Scientist: The target is a thioesterase superfamily protein: MTEFDALIGLRHSEQLVVEHKDTAAVYGSGALEVFATPAMIALMEKTCLMGVCDKIGEGNTTVGIAVNIKHLKASPVGSTIRCEAELVEVDRRRLVFEVKCFEDTTLVGEGIHERFVVESEKFMSKFK

The starting minibinder is: ESLKEIFKEAIESLLESGKVESMVLLPLKANVKGLNPEYFEIEPLGEKYAMVTLKKGAPEEAIDDYAEVLIKKYANQ

In silico complex, binder last:
Amino acid sequence: MTEFDALIGLRHSEQLVVEHKDTAAVYGSGALEVFATPAMIALMEKTCLMGVCDKIGEGNTTVGIAVNIKHLKASPVGSTIRCEAELVEVDRRRLVFEVKCFEDTTLVGEGIHERFVVESEKFMSKFK
Amino acid sequence: ESLKEIFKEAIESLLESGKVESMVLLPLKANVKGLNPEYFEIEPLGEKYAMVTLKKGAPEEAIDDYAEVLIKKYANQ
Repeated sequence: MTEFDALIGLRHSEQLVVEHKDTAAVYGSGALEVFATPAMIALMEKTCLMGVCDKIGEGNTTVGIAVNIKHLKASPVGSTIRCEAELVEVDRRRLVFEVKCFEDTTLVGEGIHERFVVESEKFMSKFK
Repeated sequence: ESLKEIFKEAIESLLESGKVESMVLLPLKANVKGLNPEYFEIEPLGEKYAMVTLKKGAPEEAIDDYAEVLIKKYANQ
């Protein structure tokens, strides 16, 4: 049990409009000019990070440790993709998010993303 | 506490959750090699990324390898 248990149920949303730079054609993950799976994962990670960043204590951040998601439908350039995240489980410093991406009311991706709370300066010092 | 110990703690928490498998999106420039294919799967996802999967039932020694994958992910961000 940590202070992070009180955050269960927290929701946050981020969105983007699909640009050429976000497409499978540019990422090289496919030939089509549709929203790339790596770009969807990046949006999901950003949504979870931004949702908790100011709620986990001064000097702390989270690092992503796992994703388990499905990219369900293709979205062309110009589509608005909205990612909705909910913190559904906490185990000590591990935070488990449900993530869903929508184009309007249509689900285009969903799954689980897990992050771990770390102290920012301590974590970064280990790379220097 | 070393960076590896931090990630091992995170991975042990993941395994206690009973998850079937764990995946991470890794930049290919991180150049992770030597992962045992009985416990890991690497699927290229475009020219710059791979999805690295730790399979269900992987032994404790695979935890060290997954921790190294996470270290390399964040060293190459």

Colleague: All structures and binding outcomes here are computer predictions, not measurements.

Scientist: Binder Y49 touches target Y27, while Y74 touches target V63, G64 and F123 and hydrogen-bonds to G64's backbone. Would Y49F+Y74E lose grip?

Colleague: No, predicted grip stays about the same, so the starting design remains the template. F49 keeps target Y27 and adds P38; E74 keeps V63 and F123 but loses G64. Neither tyrosine hydroxyl seems essential.

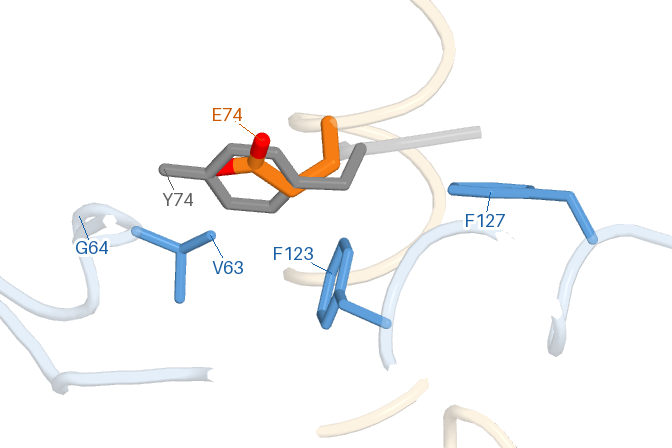
Y74E beside target V63, G64 and F123, with the old side chain gray, the new orange and target residues blue. Here and below, any dashes link polar atoms that lie close in one sampled model; the text follows the consensus of the predictions, so the two can differ.

Scientist: Binder loop residue E47 pairs backbones with target Y27, and K73 forms a salt bridge with target E45. Would E47Y+K73R leave binding unaffected?

Colleague: No, predicted binding rises, and this becomes the template. Y47 keeps the backbone bond and rests against target Y27 and G28, while R73 keeps the bridge. The added aromatic surface may help, though neither mutation is tested alone.

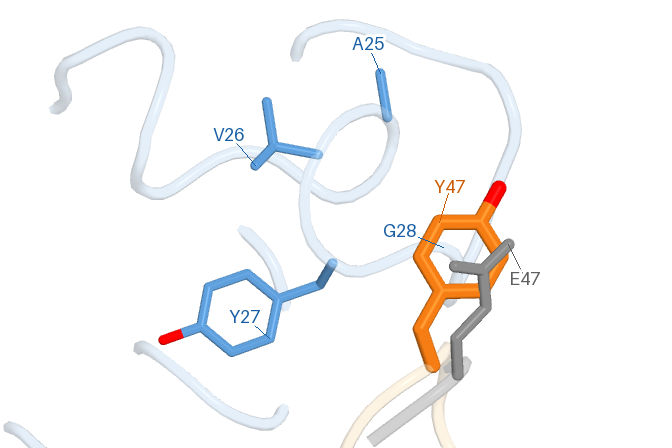
E47Y beside target Y27 and G28.

Scientist: L3, in the binder's first helix, touches target F123, K126 and F127. Would L3P tighten or loosen the grip?

Colleague: Neither, by prediction, so the template stays. P3 reaches the same residues, and proline is probably tolerated because it sits at the helix's start.

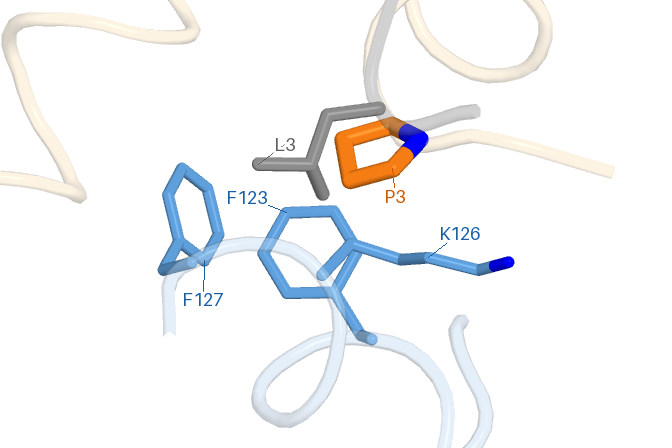
L3P beside target F123, K126 and F127.

Scientist: Binder E9 bridges to target R93 and touches F116; binder Y66 hydrogen-bonds to target I65's backbone. Would E9R+Y66F lose grip?

Colleague: Yes, predicted grip loosens greatly. R9 puts a positive charge near target R93, and F66, lacking the hydroxyl, only grazes I65. Repulsion and the lost hydrogen bond could both contribute.

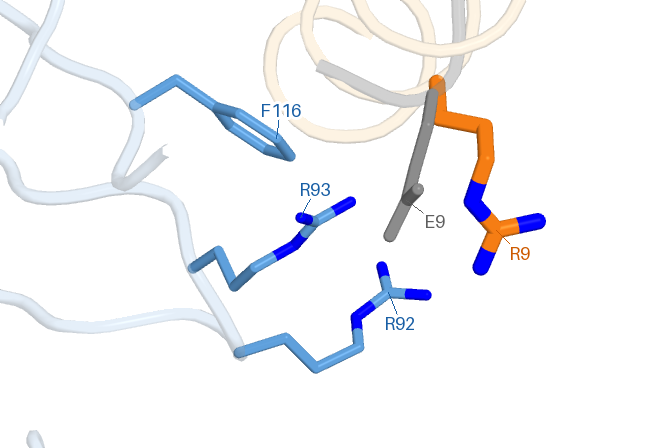
E9R beside target R92, R93 and F116.

Scientist: Binder E1 has a backbone hydrogen bond with target K126, L14 touches target I65 and E114, and Y74 touches target V63 and F123. Would E1Q+L14K+Y74E leave binding unaffected?

Colleague: No, computed binding rises, making this the template. Q1 keeps the bond, and E74 touches target V63 and F127. K14 lies along target A66 and R94 and gains a salt bridge with E114, a plausible but unisolated source of the gain.

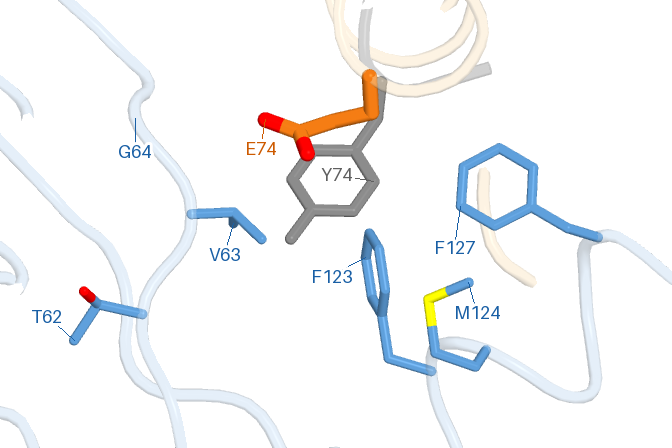
Y74E beside target V63, F123 and F127.

Scientist: Binder L3 still touches target F123, K126 and F127. Does L3P tighten or loosen this template's grip?

Colleague: Likely neither, in the model, so L3 stays. Proline again preserves those contacts, suggesting that its small nonpolar ring suffices.

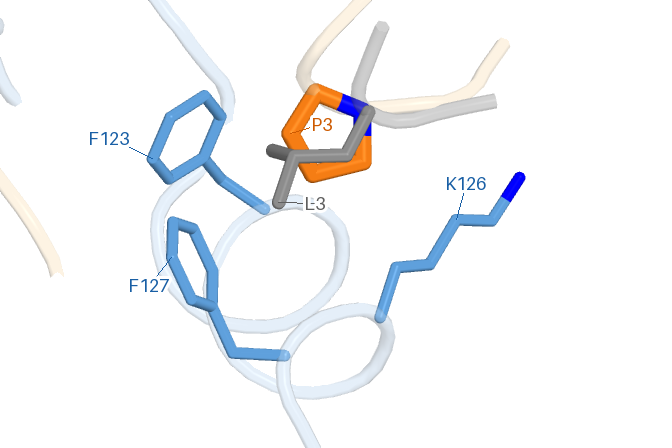
L3P against target F123, K126 and F127.

Scientist: Binder loop residue G46 grazes target Y27, G28 and S29, and R73 bridges to target E45. Would G46T+R73H lose grip?

Colleague: Yes, predicted grip falls sharply, and the binder cannot be placed reliably. Threonine may restrict a loop that needs glycine's flexibility, or the shorter, mostly neutral histidine may forfeit the bridge.

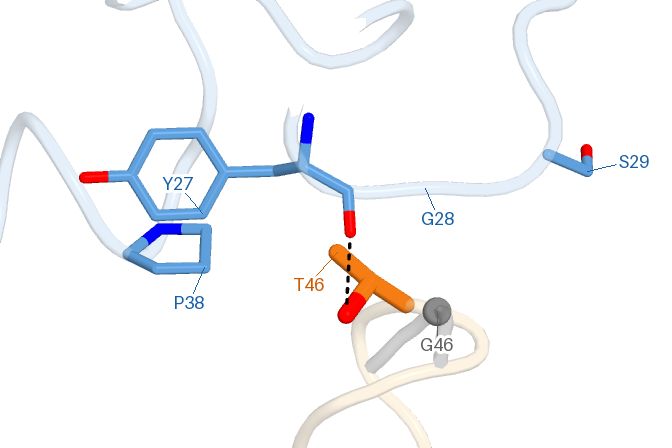
G46T beside target Y27, G28 and S29.

Scientist: Binder I6 touches target K126, K14 bridges to target E114, and L70, in the second helix, touches target I65. Is binding unaffected by I6W+K14D+L70H?

Colleague: No, predicted binding drops steeply, with no trustworthy arrangement to inspect. Aspartate could repel target E114, histidine may suit nonpolar I65 poorly, and tryptophan may be too bulky.

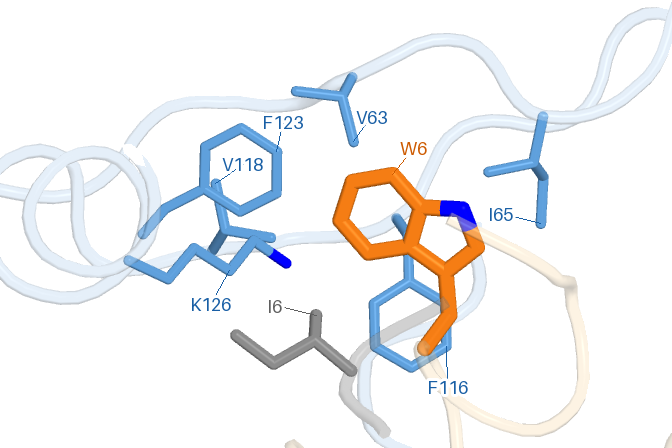
I6W beside target F116, F123 and K126.

Scientist: Binder A10 sits against target I65 and F116, E16 bridges to target R92, and L70 also meets I65. Would A10Y+E16R+L70S tighten or loosen the grip?

Colleague: Loosen it greatly, the model predicts, leaving the placement uncertain. Tyrosine may crowd a snug site, arginine may repel target R92, and serine offers little hydrophobic surface.

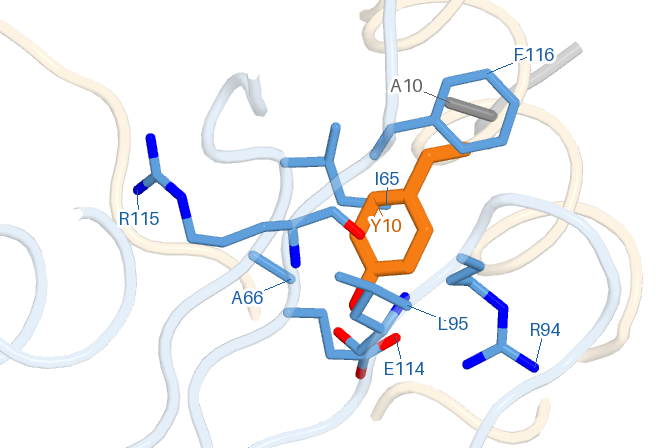
A10Y, laid onto the template's pose, beside target I65, R94 and F116.

Scientist: Binder L45 touches target P38, Y47 touches target G28, and R73 bridges to target E45. Would L45E+Y47H+R73Y lose grip?

Colleague: Yes, a large loss is predicted, without a dependable complex. Placing charge against target P38 and removing the bridging arginine are both plausible costs.

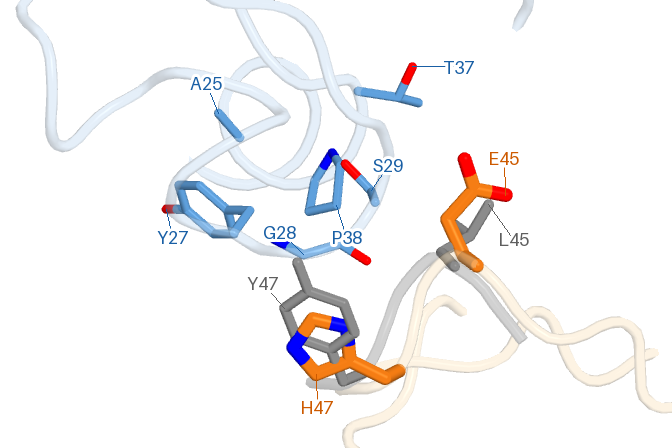
Y47H and L45E beside target Y27, G28 and P38.

Scientist: Binder E16 bridges to target R92, and V24, on the first strand, touches target I65 and A66. Would E16W+V24S leave binding unaffected?

Colleague: No, modelled binding falls a long way, and the new contacts are uncertain. Tryptophan cannot form the salt bridge, and serine probably covers that nonpolar patch less well.

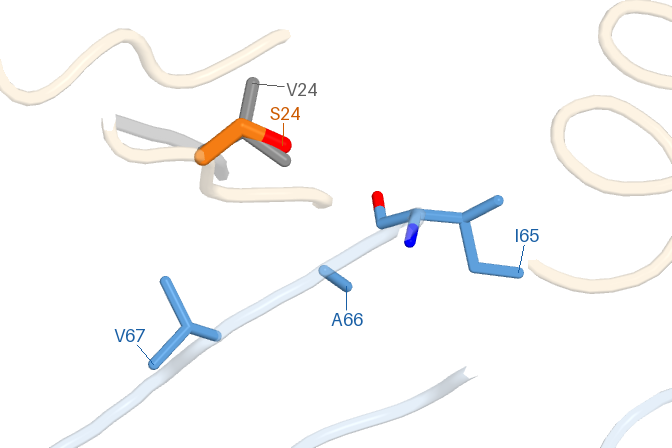
V24S beside target I65, A66 and V67.

Scientist: Binder L3 touches target F123, K126 and F127, K14 bridges to target E114, and L25 touches target P38 and I41. Would L3Y+K14Y+L25Q tighten or loosen the grip?

Colleague: Loosen it greatly, by prediction. Y3 keeps target F123 but shifts toward V118, E119 and K122. Y14 touches target A66 and E114 without a bridge, and Q25 makes no lasting contact. Losing both charge pairing and hydrophobic contact probably matters.

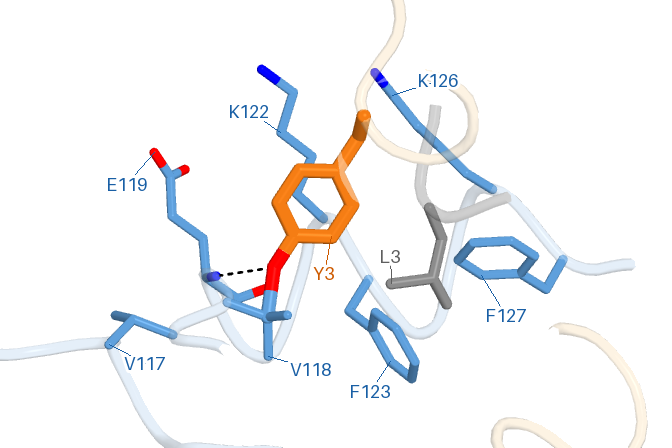
L3Y, with the old binder laid onto the new pose, beside target V118, K122 and F123.

Scientist: Binder M23, on the first strand, pairs backbones with target V67 and touches N68. Would M23K lose grip?

Colleague: No, its predicted grip tightens, and it becomes the template. K23 makes the same contacts, so they don't explain the gain. Elsewhere, binder L45 gains target S29 and T37, and binder S13 trades target R94 for R92, though other contacts disappear.

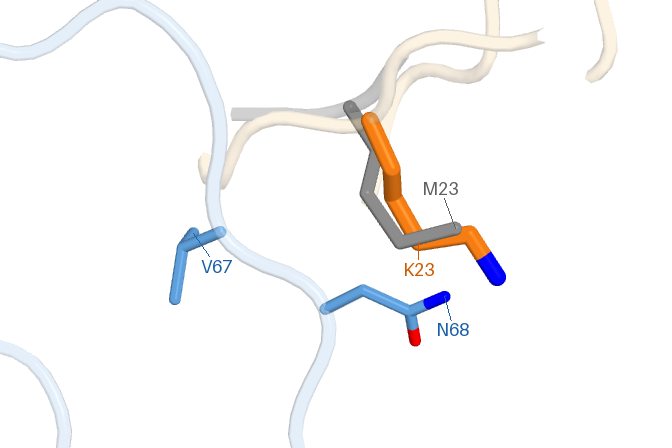
M23K beside target V67 and N68.

Scientist: Binder E16 pairs with target R92, and L70 rests on target I65. Is binding unaffected by E16Y+L70G?

Colleague: No, predicted binding drops heavily, with no reliable placement. Tyrosine removes the charge, while glycine removes the hydrophobic side chain and may destabilize the second helix.

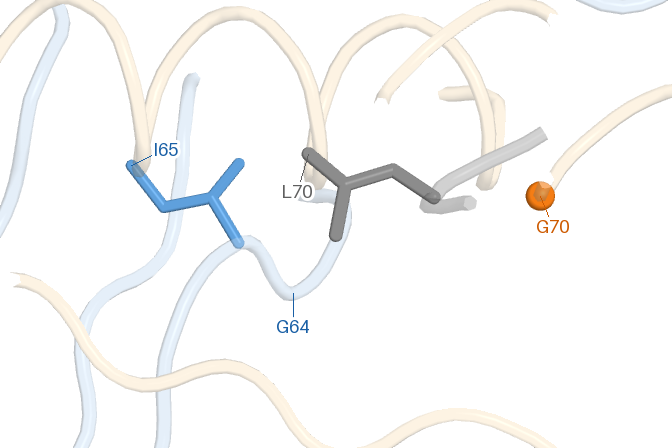
L70G, laid onto the template's pose, beside target G64 and I65.

Scientist: Binder Y49, on the third strand, touches target Y27, S29 and P38. Would Y49F alone tighten or loosen the grip?

Colleague: Neither appreciably, in the prediction, so Y49 stays. F49 keeps target Y27 and P38, suggesting that the ring matters more than its hydroxyl.

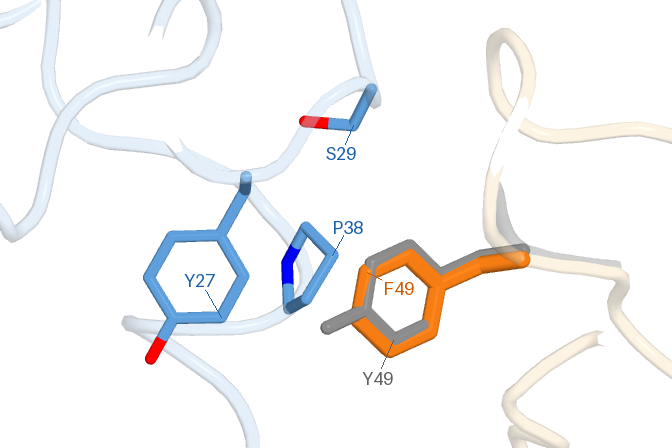
Y49F beside target Y27, S29 and P38.

Scientist: Binder E9 bridges to target R93 and touches F116, while A10 meets target I65 and F116. Would E9V+A10V lose grip?

Colleague: Yes, computed grip is far weaker, and the binder's position is unresolved. The bridging charge is gone, and adjacent branched valines may strain the helix or crowd the interface.

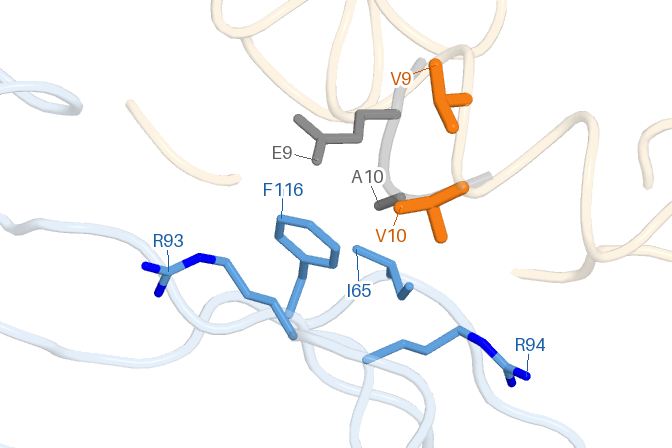
A10V and E9V beside target I65, R93 and F116.

Scientist: Binder L3 touches target F123, K126 and F127, K14 bridges to target E114, and K48 pairs backbones with target G28. Would L3P+K14A+K48D leave binding unaffected?

Colleague: No, predicted binding drops. P3 loses target F127, A14 reaches only target R94, and D48 has no stable contact. Since L3P alone is neutral on earlier templates, the other mutations are likelier causes.

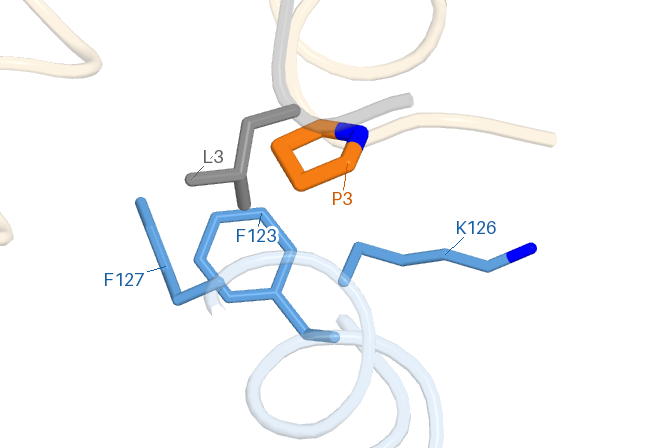
L3P near target F123, K126 and F127.

Scientist: Binder S13 hydrogen-bonds to target D91 and R92, K14 bridges to target E114, and R73 engages target E45 and G64's backbone. Would S13E+K14A+R73L tighten or loosen the grip?

Colleague: Loosen it, the model predicts. E13 touches target R92 and F116 without those hydrogen bonds, A14 loses the bridge, and L73 disengages. The lost polar pairings probably account for the decline.

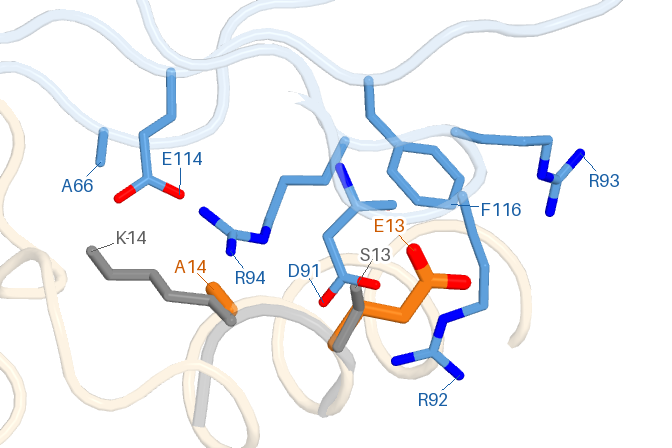
S13E and K14A beside target D91, R92, R94 and E114.

Scientist: Binder I6 touches target F116, K14 bridges to target E114, and loop residue K19 has no consistent partner. Would I6A+K14A+K19N lose grip?

Colleague: Yes, predicted grip loosens greatly, with no credible docking. The other K14A mutants suffer less, so trimming I6 or replacing K19 may add to the damage.

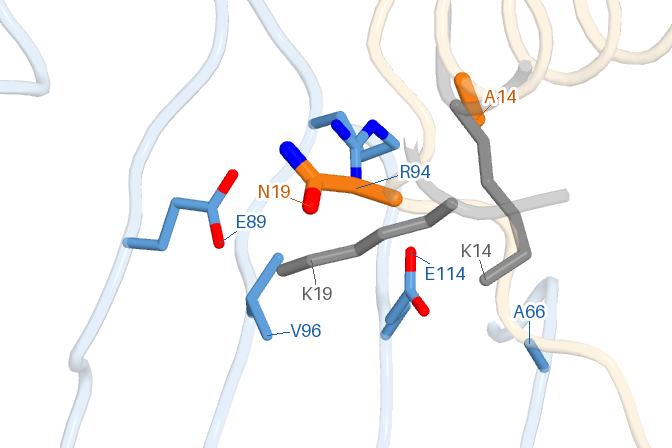
K14A and K19N, laid onto the template's pose, beside target R94 and E114.

Scientist: Which design comes out best?

Colleague: The template carrying E1Q+L14K+M23K+E47Y+K73R+Y74E, predicted to bind far better than the start, with a confidently modelled interface: QSLKEIFKEAIESKLESGKVESKVLLPLKANVKGLNPEYFEIEPLGYKYAMVTLKKGAPEEAIDDYAEVLIKREANQ

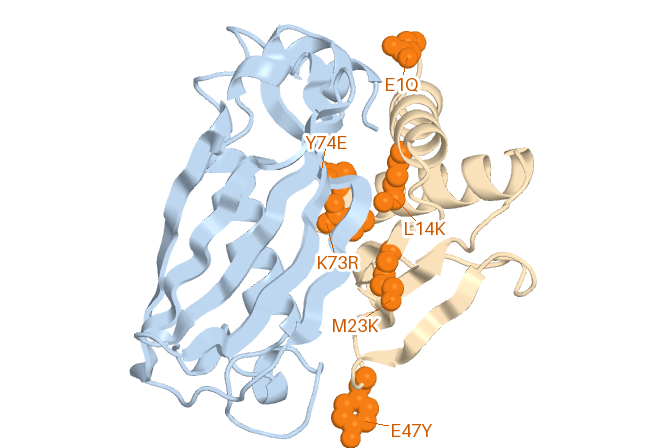
The final complex, with the target pale blue, the binder pale orange and side chains differing from the start as orange spheres.

Scientist: What does this target want from a binder?

Colleague: The predictions favor a hydrophobic center ringed by matched charges. Binder I6, F7, a small A10 and L70 cover the patch around target I65 and F116. Binder L3 meets target F123 and F127, while L25, L45 and an aromatic residue at 49 surround target P38.

Around these, they favor acidic binder residues at 9 and 16 facing target R93 and R92, and basic ones at 14 and 73 facing target E114 and E45. Binder S13 and Y66 supply hydrogen bonds, and backbone pairing joins binder K23 to target V67 and binder loop 46–48 to target G28 and S29. Lysine is favored over methionine at 23, for unclear reasons.

Proline at 3 and phenylalanine at 49 are tolerated. The predictions argue against removing or reversing the paired charges, enlarging A10, or making the hydrophobic positions small or polar, though those warnings come from combined mutations, so each position's share is uncertain.